Designing a minibinder against a DUF736 domain-containing protein

The target is a DUF736 domain-containing protein from Alphaproteobacteria.

Target sequence: MAHIGIFKRKNDGYKGAIRTLALDREIDIIPAVKSDAENAPDYRVLSGEVEIGAGWKRTGERAGDYVALVIDDPSFAYPIRANLFHLERDSDIFHLSWTRPSRRQT

Starting binder sequence: HLSEEEIINDIHQNELKIAMKKYKKKFPSVSDKILEEKAKLFLGIGGEYMTFDEFMEELEEEAKQ

A model of the two together, with the target as the first chain:
Amino acid sequence: MAHIGIFKRKNDGYKGAIRTLALDREIDIIPAVKSDAENAPDYRVLSGEVEIGAGWKRTGERAGDYVALVIDDPSFAYPIRANLFHLERDSDIFHLSWTRPSRRQT
Amino acid sequence: HLSEEEIINDIHQNELKIAMKKYKKKFPSVSDKILEEKAKLFLGIGGEYMTFDEFMEELEEEAKQ
């Protein structure tokens, strides 16, 4: 797994950056438009004015509150699935963590 | 107090639980064991990755069994 970003709370969302070898982008995570649809996202993920993904508020039994994010781009082989969470409850810093899926060799 | 690994493991288990509940409703004839195996691949927590379309196709095929 890898830490691919660091965010801080901003208004009703989060602001931070994704930094990998291939990505160096400031990211805004802002509230989504309210929807009656089942499993409608709670957040929109933006890079500048471009919407690149969505997020869902979650609560884990031990982890507490976190945000599940899905980010996609035509240059990605697969969508990036990452989770935004506190490591320490007293901190205003949220970590974005990603785990690289492996492929079965055939 | 939780380590980072414990937090991440709990997050992964919670995401799996949510996916299991959601897709068991859509494919009630698919066994929990098979659903769990495929959902782990779709979520990227089983060591392999599966796209959403691949995930749906496999669940539809399992539901026909």

Every structure and outcome here is a computed prediction, and none rests on measured binding.

Step 1. With K22->I in the binder's first helix, is binding tightened or loosened?

Result: Seemingly neither, by prediction. Lysine and isoleucine alike only graze the target's N39, so little appears to depend on this side chain. The starting design remains the template, the best design so far, on which each change is made.

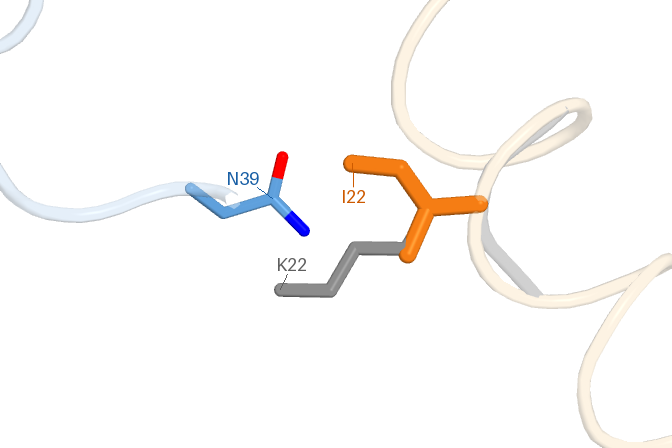
K22->I beside the target's N39, with the old side chain gray, the new one orange and target residues blue. Each close-up shows one of several predicted models, with close polar atoms joined by dashes; a bond that most other predictions lack is treated as absent in the text.

Step 2. Do I11->P and N14->V, both in the first helix, make the association less stable?

Result: Yes, it is predicted to be far less stable. In the template, I11 nestles against the target's A63, Y66, N83 and F85, while N14 hydrogen-bonds to target Y66 and the backbone of T59. The variant has no reliable docking position. Proline can disrupt a helix and valine lacks asparagine's hydrogen-bonding amide, so either could be responsible. Both are dropped.

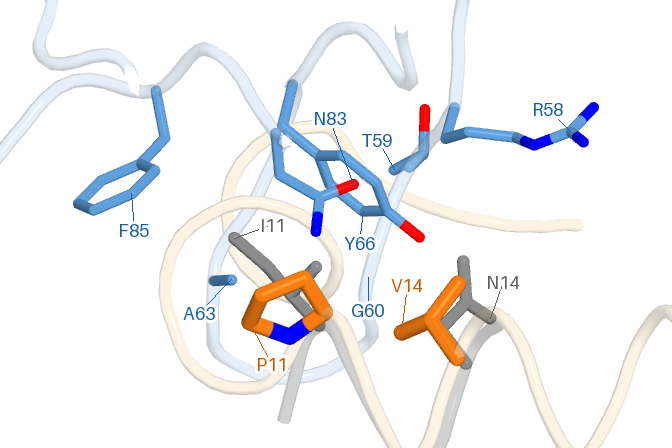
I11->P and N14->V laid onto the template's pose, near target T59, A63, Y66, N83 and F85.

Step 3. Is the K26->E variant, changed in the first helix, worse at binding than the template?

Result: No, they are predicted to be comparable. Neither residue keeps contact with the target, which probably explains why reversing the charge matters so little. The template stands.

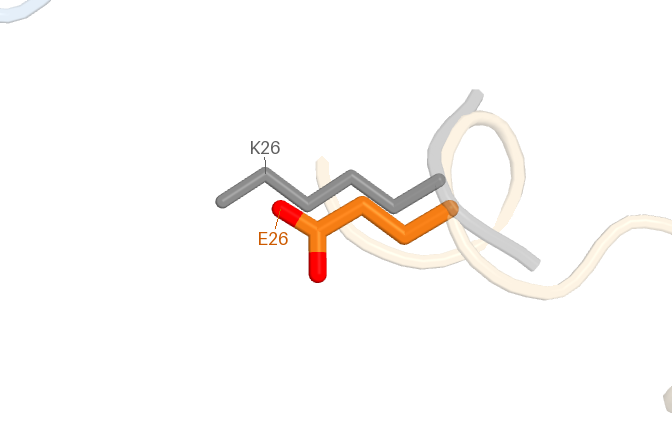
K26->E, with no target residue near enough to draw.

Step 4. Does L43->V, in the second helix, tighten or loosen binding?

Result: Neither, as modelled. Leucine only brushes the target's R81, and the shorter valine gives up that seemingly dispensable contact. L43 stays.

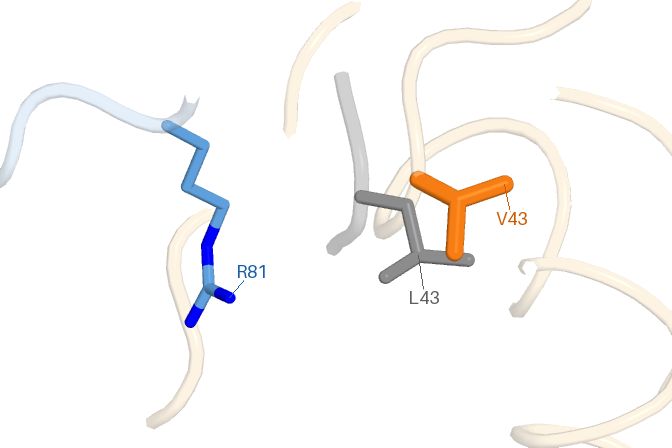
L43->V near the target's R81.

Step 5. Does E6->Q, in the first helix, destabilize the association?

Result: No, computed stability is about the same. E6 forms a salt bridge with the target's R62, which neutral glutamine hardly reaches. Meanwhile, binder H12 gains contact with target T99, and binder E48 with target R103. Either the bridge is worth little or these gains offset it. The change is not kept.

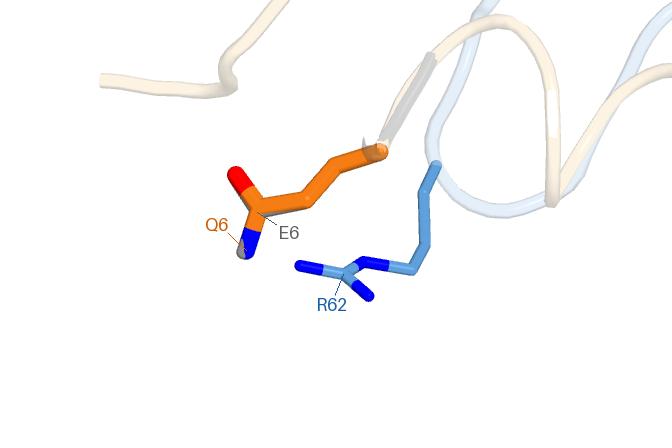
E6->Q beside the target's R62.

Step 6. Is the I8->D variant, changed in the first helix, a poorer binder than the template?

Result: Yes, it is predicted to be worse. I8 rests against the target's M1 and F85, both hydrophobic, and with aspartate the binder cannot be placed confidently. Moving a charge from water onto such a surface is costly, a likely reason for the loss. I8 stays.

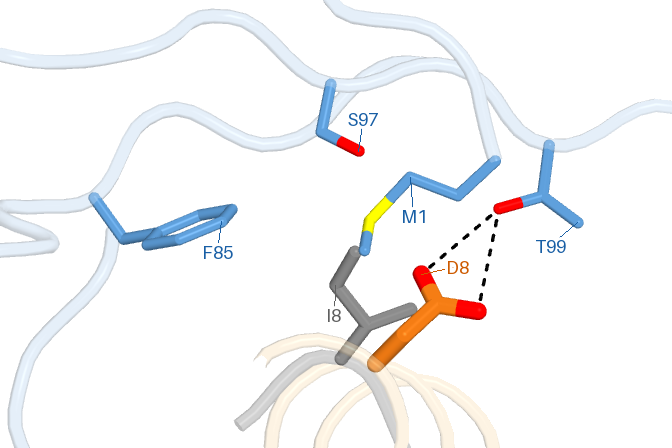
I8->D near the target's M1, F85, S97 and T99.

Step 7. With L2->I in the binder's opening loop, is binding tightened or loosened?

Result: Seemingly neither, in the model. These similarly sized hydrophobic residues both lie against the target's R62. Nearby, binder I7 picks up target A63, and contact with target G60 passes from binder N14 to D10. The template is unchanged.

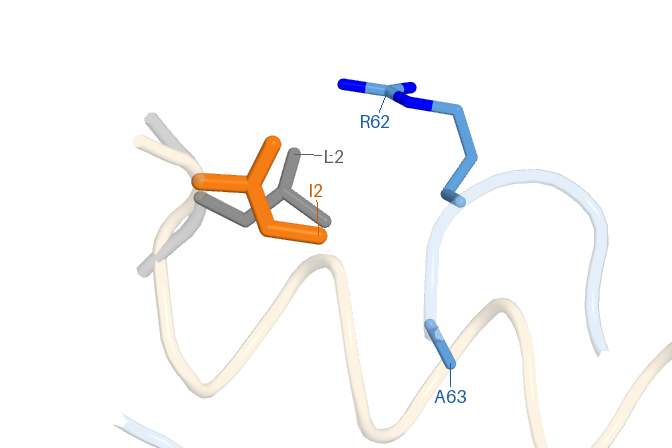
L2->I beside the target's R62 and A63.

Step 8. Do F42->W in the second helix and E48->Q in the following loop make the association less stable?

Result: No, predicted stability is much the same. Tryptophan loses phenylalanine's packing against the target's R81, and residue 48 shifts from target S102 to P101. Binder N14 adds packing against target Y66. The pair seems to be tolerated through rearrangement, but is not adopted.

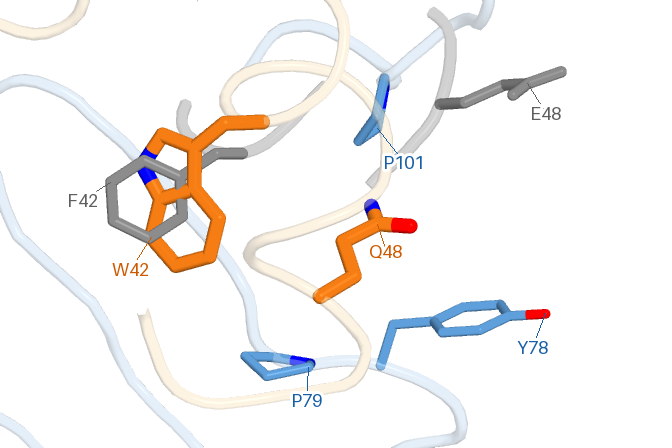
F42->W and E48->Q near target Y78, P79 and P101, with the old binder laid onto the new pose.

Step 9. Is the variant with M50->I, in the loop before the third helix, and E60->K, within that helix, worse at binding than the template?

Result: No, it is predicted to be far better. M50 has no lasting target contact, whereas I50 packs against the target's R104. Binder L41 now meets R104 too, and binder Y49 packs against target S102, although binder K38 ends up near R104's like charge. Arginine's hydrocarbon stem and flat tip can both rest on hydrophobic side chains, which may explain the gain. Residue 60 stays clear of the target in both forms, but it could act indirectly, so the credit belongs to the pair. This variant becomes the template.

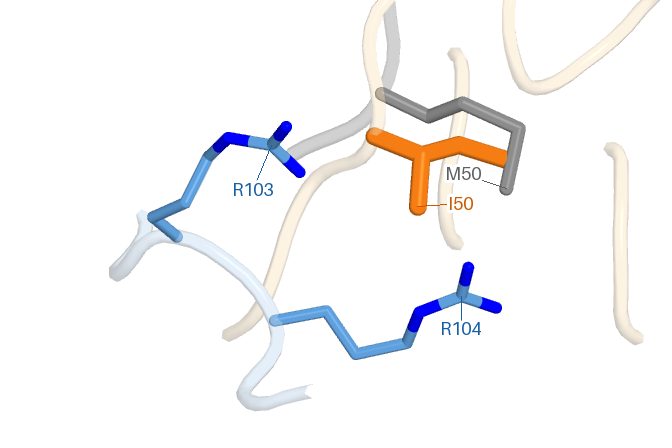
M50->I beside the target's R103 and R104.

Step 10. With I7->V in the first helix and K38->A in the second, is binding tightened or loosened?

Result: Greatly loosened, according to the prediction. V7 still touches the target's F85 and L87, and A38 removes the like charge near target R104. Binder K17 also gains a salt bridge with target E61. However, binder L41 loses target R104, G47 loses its backbone hydrogen bond with target S102, and Y49 loses target Y78. A disturbed binder loop may outweigh the relief from repulsion, though neither change can be singled out. Both are discarded.

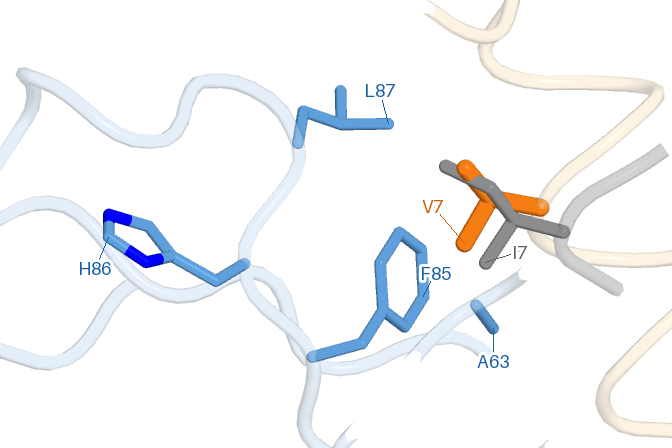
I7->V near the target's A63, F85, H86 and L87.

Step 11. Do K25->L in the first helix and G44->D just after the second destabilize the association?

Result: Yes, computed stability falls sharply. Leucine cannot keep K25's salt bridge with the target's E38. G44 only skims target Y78 and P101, while aspartate presses a charge against P101, and binder I11 loses target A63. The broken bridge, the crowding or the loss of glycine's flexibility could each contribute. The template stands.

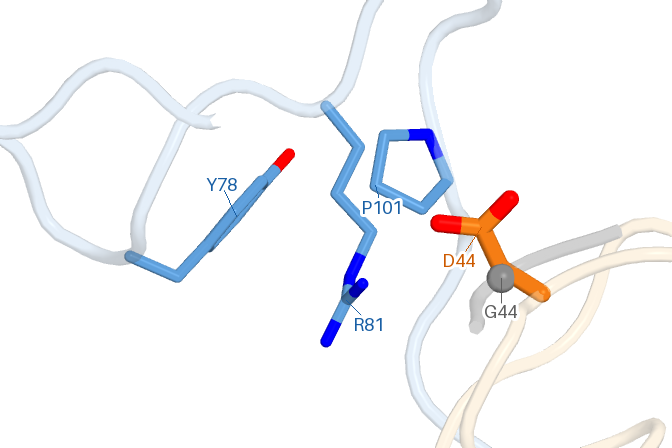
G44->D near the target's Y78, R81 and P101.

Step 12. Is the E54->D variant, changed in the third helix, worse at binding than the template?

Result: Yes, it is modelled as worse. Both acids form a salt bridge with the target's R103, so the contacts do not explain the difference. Aspartate's shorter reach or poorer fit to helices may matter. E54 stays.

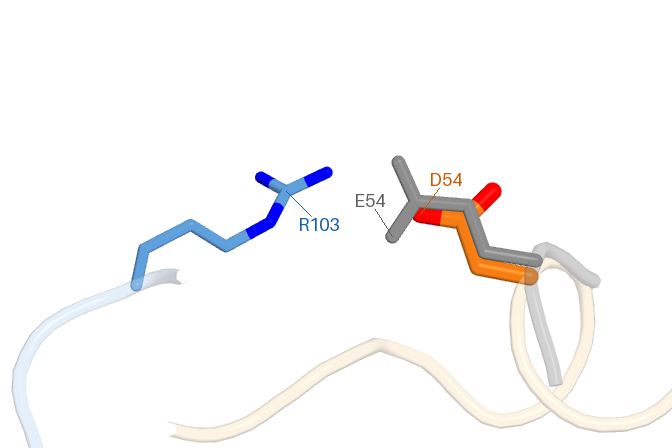
E54->D beside the target's R103.

Step 13. Does E48->D, in the loop after the second helix, tighten or loosen binding?

Result: It loosens predicted binding considerably. E48 now lies against the target's R104, whereas aspartate only grazes R103. Binder L41 also loses R104, and binder Y49 loses its packing on target S102 and R103. Since the charge is unchanged, length seems to matter, which fits the tolerance of glutamine on the earlier template in step 8. E48 stays.

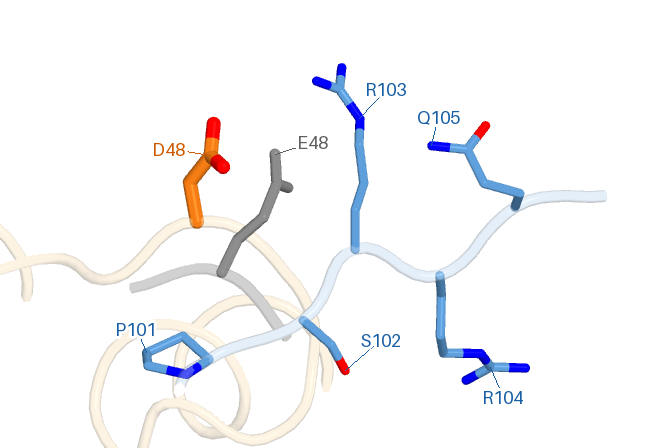
E48->D alongside the target loop from P101 to Q105.

Step 14. Does L41->Y, in the second helix, make the association less stable?

Result: Yes, far less stable in the model. Tyrosine still packs against the target's R104, but binder G47 loses its backbone hydrogen bond with target S102, and binder Y49 loses its packing on R103. The larger ring plausibly pushes the two loops out of alignment. L41 stays.

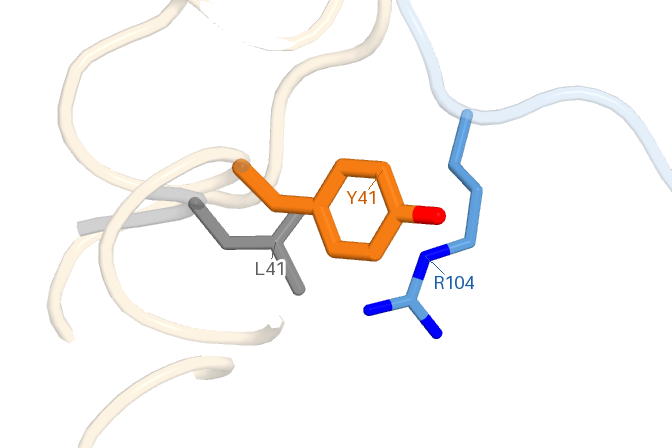
L41->Y beside the target's R104.

Step 15. Is the F52->R variant, changed in the third helix, a poorer binder than the template?

Result: No, it is predicted to be better. Neither residue has a persistent target contact, so the interface offers no explanation, and an effect on the binder's own fold or charge is only a guess. This variant becomes the template.

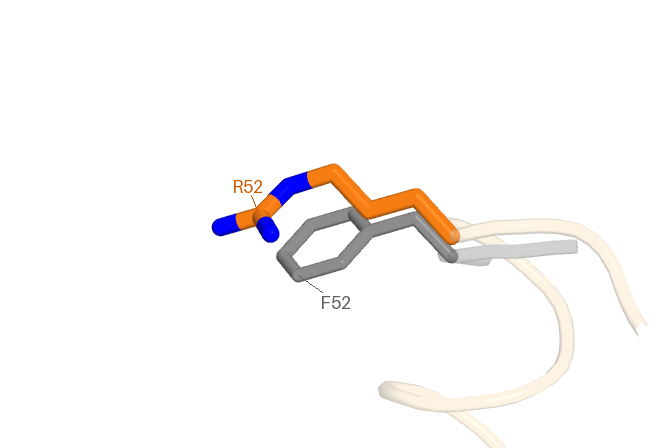
F52->R, with no target residue near enough to draw.

Step 16. With E15->R in the first helix and E48->Q in the loop after the second, is binding tightened or loosened?

Result: Much loosened, by prediction. E15 forms a salt bridge with the target's R58 and a hydrogen bond with Y66, packing against both. Arginine trades these for a hydrogen bond to target N83 and a position near the positive R81. Q48 keeps its packing on target R104. The charge reversal at 15 is thus the likelier cause, though it is not tested alone. Neither change is kept.

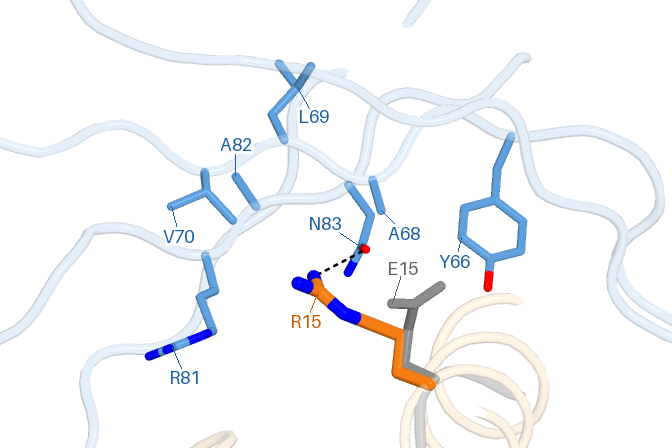
E15->R near the target's Y66, R81 and N83.

Step 17. Do K22->I and K26->E, combined in the first helix, destabilize the association?

Result: No, computed stability is about the same, as for each alone on the earlier template. I22 now rests against the target's N39 without evident benefit, and residue 26 stays out of contact. The template stands.

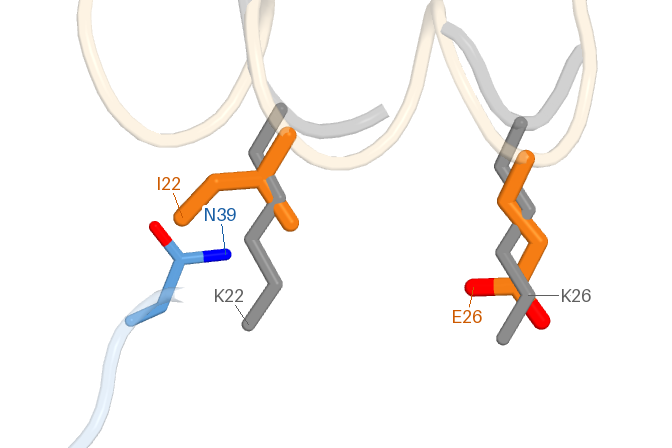
K22->I and K26->E, with the target's N39.

Step 18. Is the variant with D10->N in the first helix and Y49->D in the loop before the third worse at binding than the template?

Result: Yes, it is predicted to be far worse. D10 hydrogen-bonds to the backbone of target E61, R62 and A63, and asparagine loses the bond to E61. D49 still touches target Y78 and P101, but lacks tyrosine's packing on S102 and R103 and its backbone hydrogen bonds with S102 and R104. Binder K25's salt bridge with target E38 and binder F42's backbone bond to target Y78 also go, as does binder K38's closeness to target R104. Either change could contribute, and both are dropped.

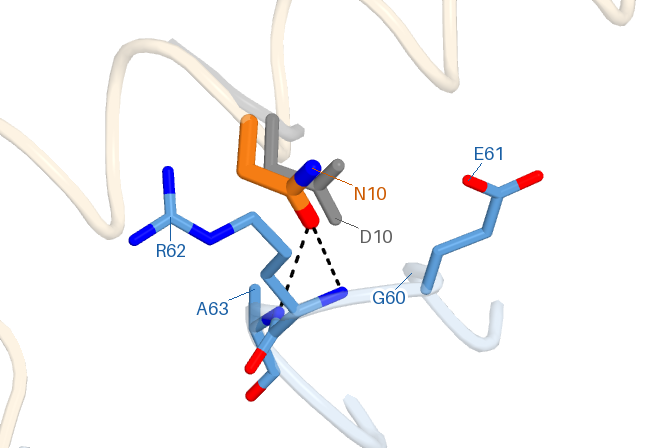
D10->N beside the target's G60, E61, R62 and A63.

The best design overall is the template from step 15, carrying M50->I, F52->R and E60->K. It is predicted to bind far better than the start, with a confidently modelled interface.

Final binder sequence: HLSEEEIINDIHQNELKIAMKKYKKKFPSVSDKILEEKAKLFLGIGGEYITRDEFMEELKEEAKQ

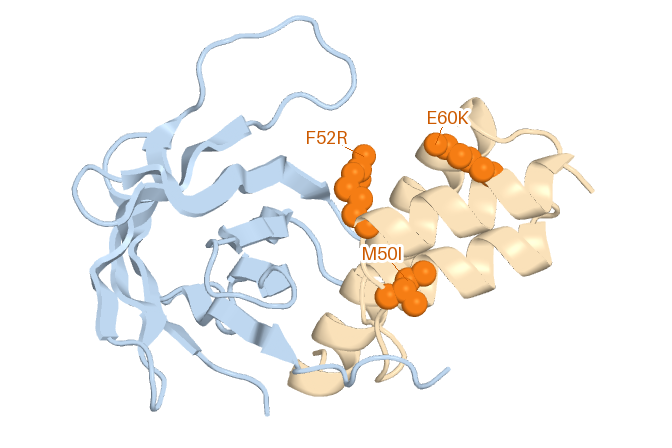
The whole final complex, with the target pale blue, the binder pale orange and the changed side chains as orange spheres.

The predictions favor a binder that holds two regions of this target. At one, the binder's first helix sets hydrophobic I7, I8 and I11 against the strand surface around target F85. Beside them, binder D10 and N14 hydrogen-bond to the backbone of the target's T59 to A63 stretch, acidic E15 meets target R58 and Y66, and basic K25 pairs with target E38. Several of these are changed only in pairs, so their individual worth is uncertain.

The other region is the target's P101 to R104 loop. Here the predictions favor the aliphatic binder residues L41 and I50 and a long side chain at 48 against R104, aromatic Y49 along the loop, and backbone hydrogen bonds from G47 and Y49. Binder glutamates E54 and E58 pair with target R103 and R104, respectively. Arginine at binder position 52 is also favored, for unexplained reasons.

The predictions argue against aspartate at binder positions 8, 48 and 54 and a bulky ring at 41. With less certainty, they also disfavor proline at 11, a positive charge at 15 and aspartate at 44 or 49. Binder positions 2, 6, 22, 26 and 43 tolerate the changes tried, with no clear predicted gain.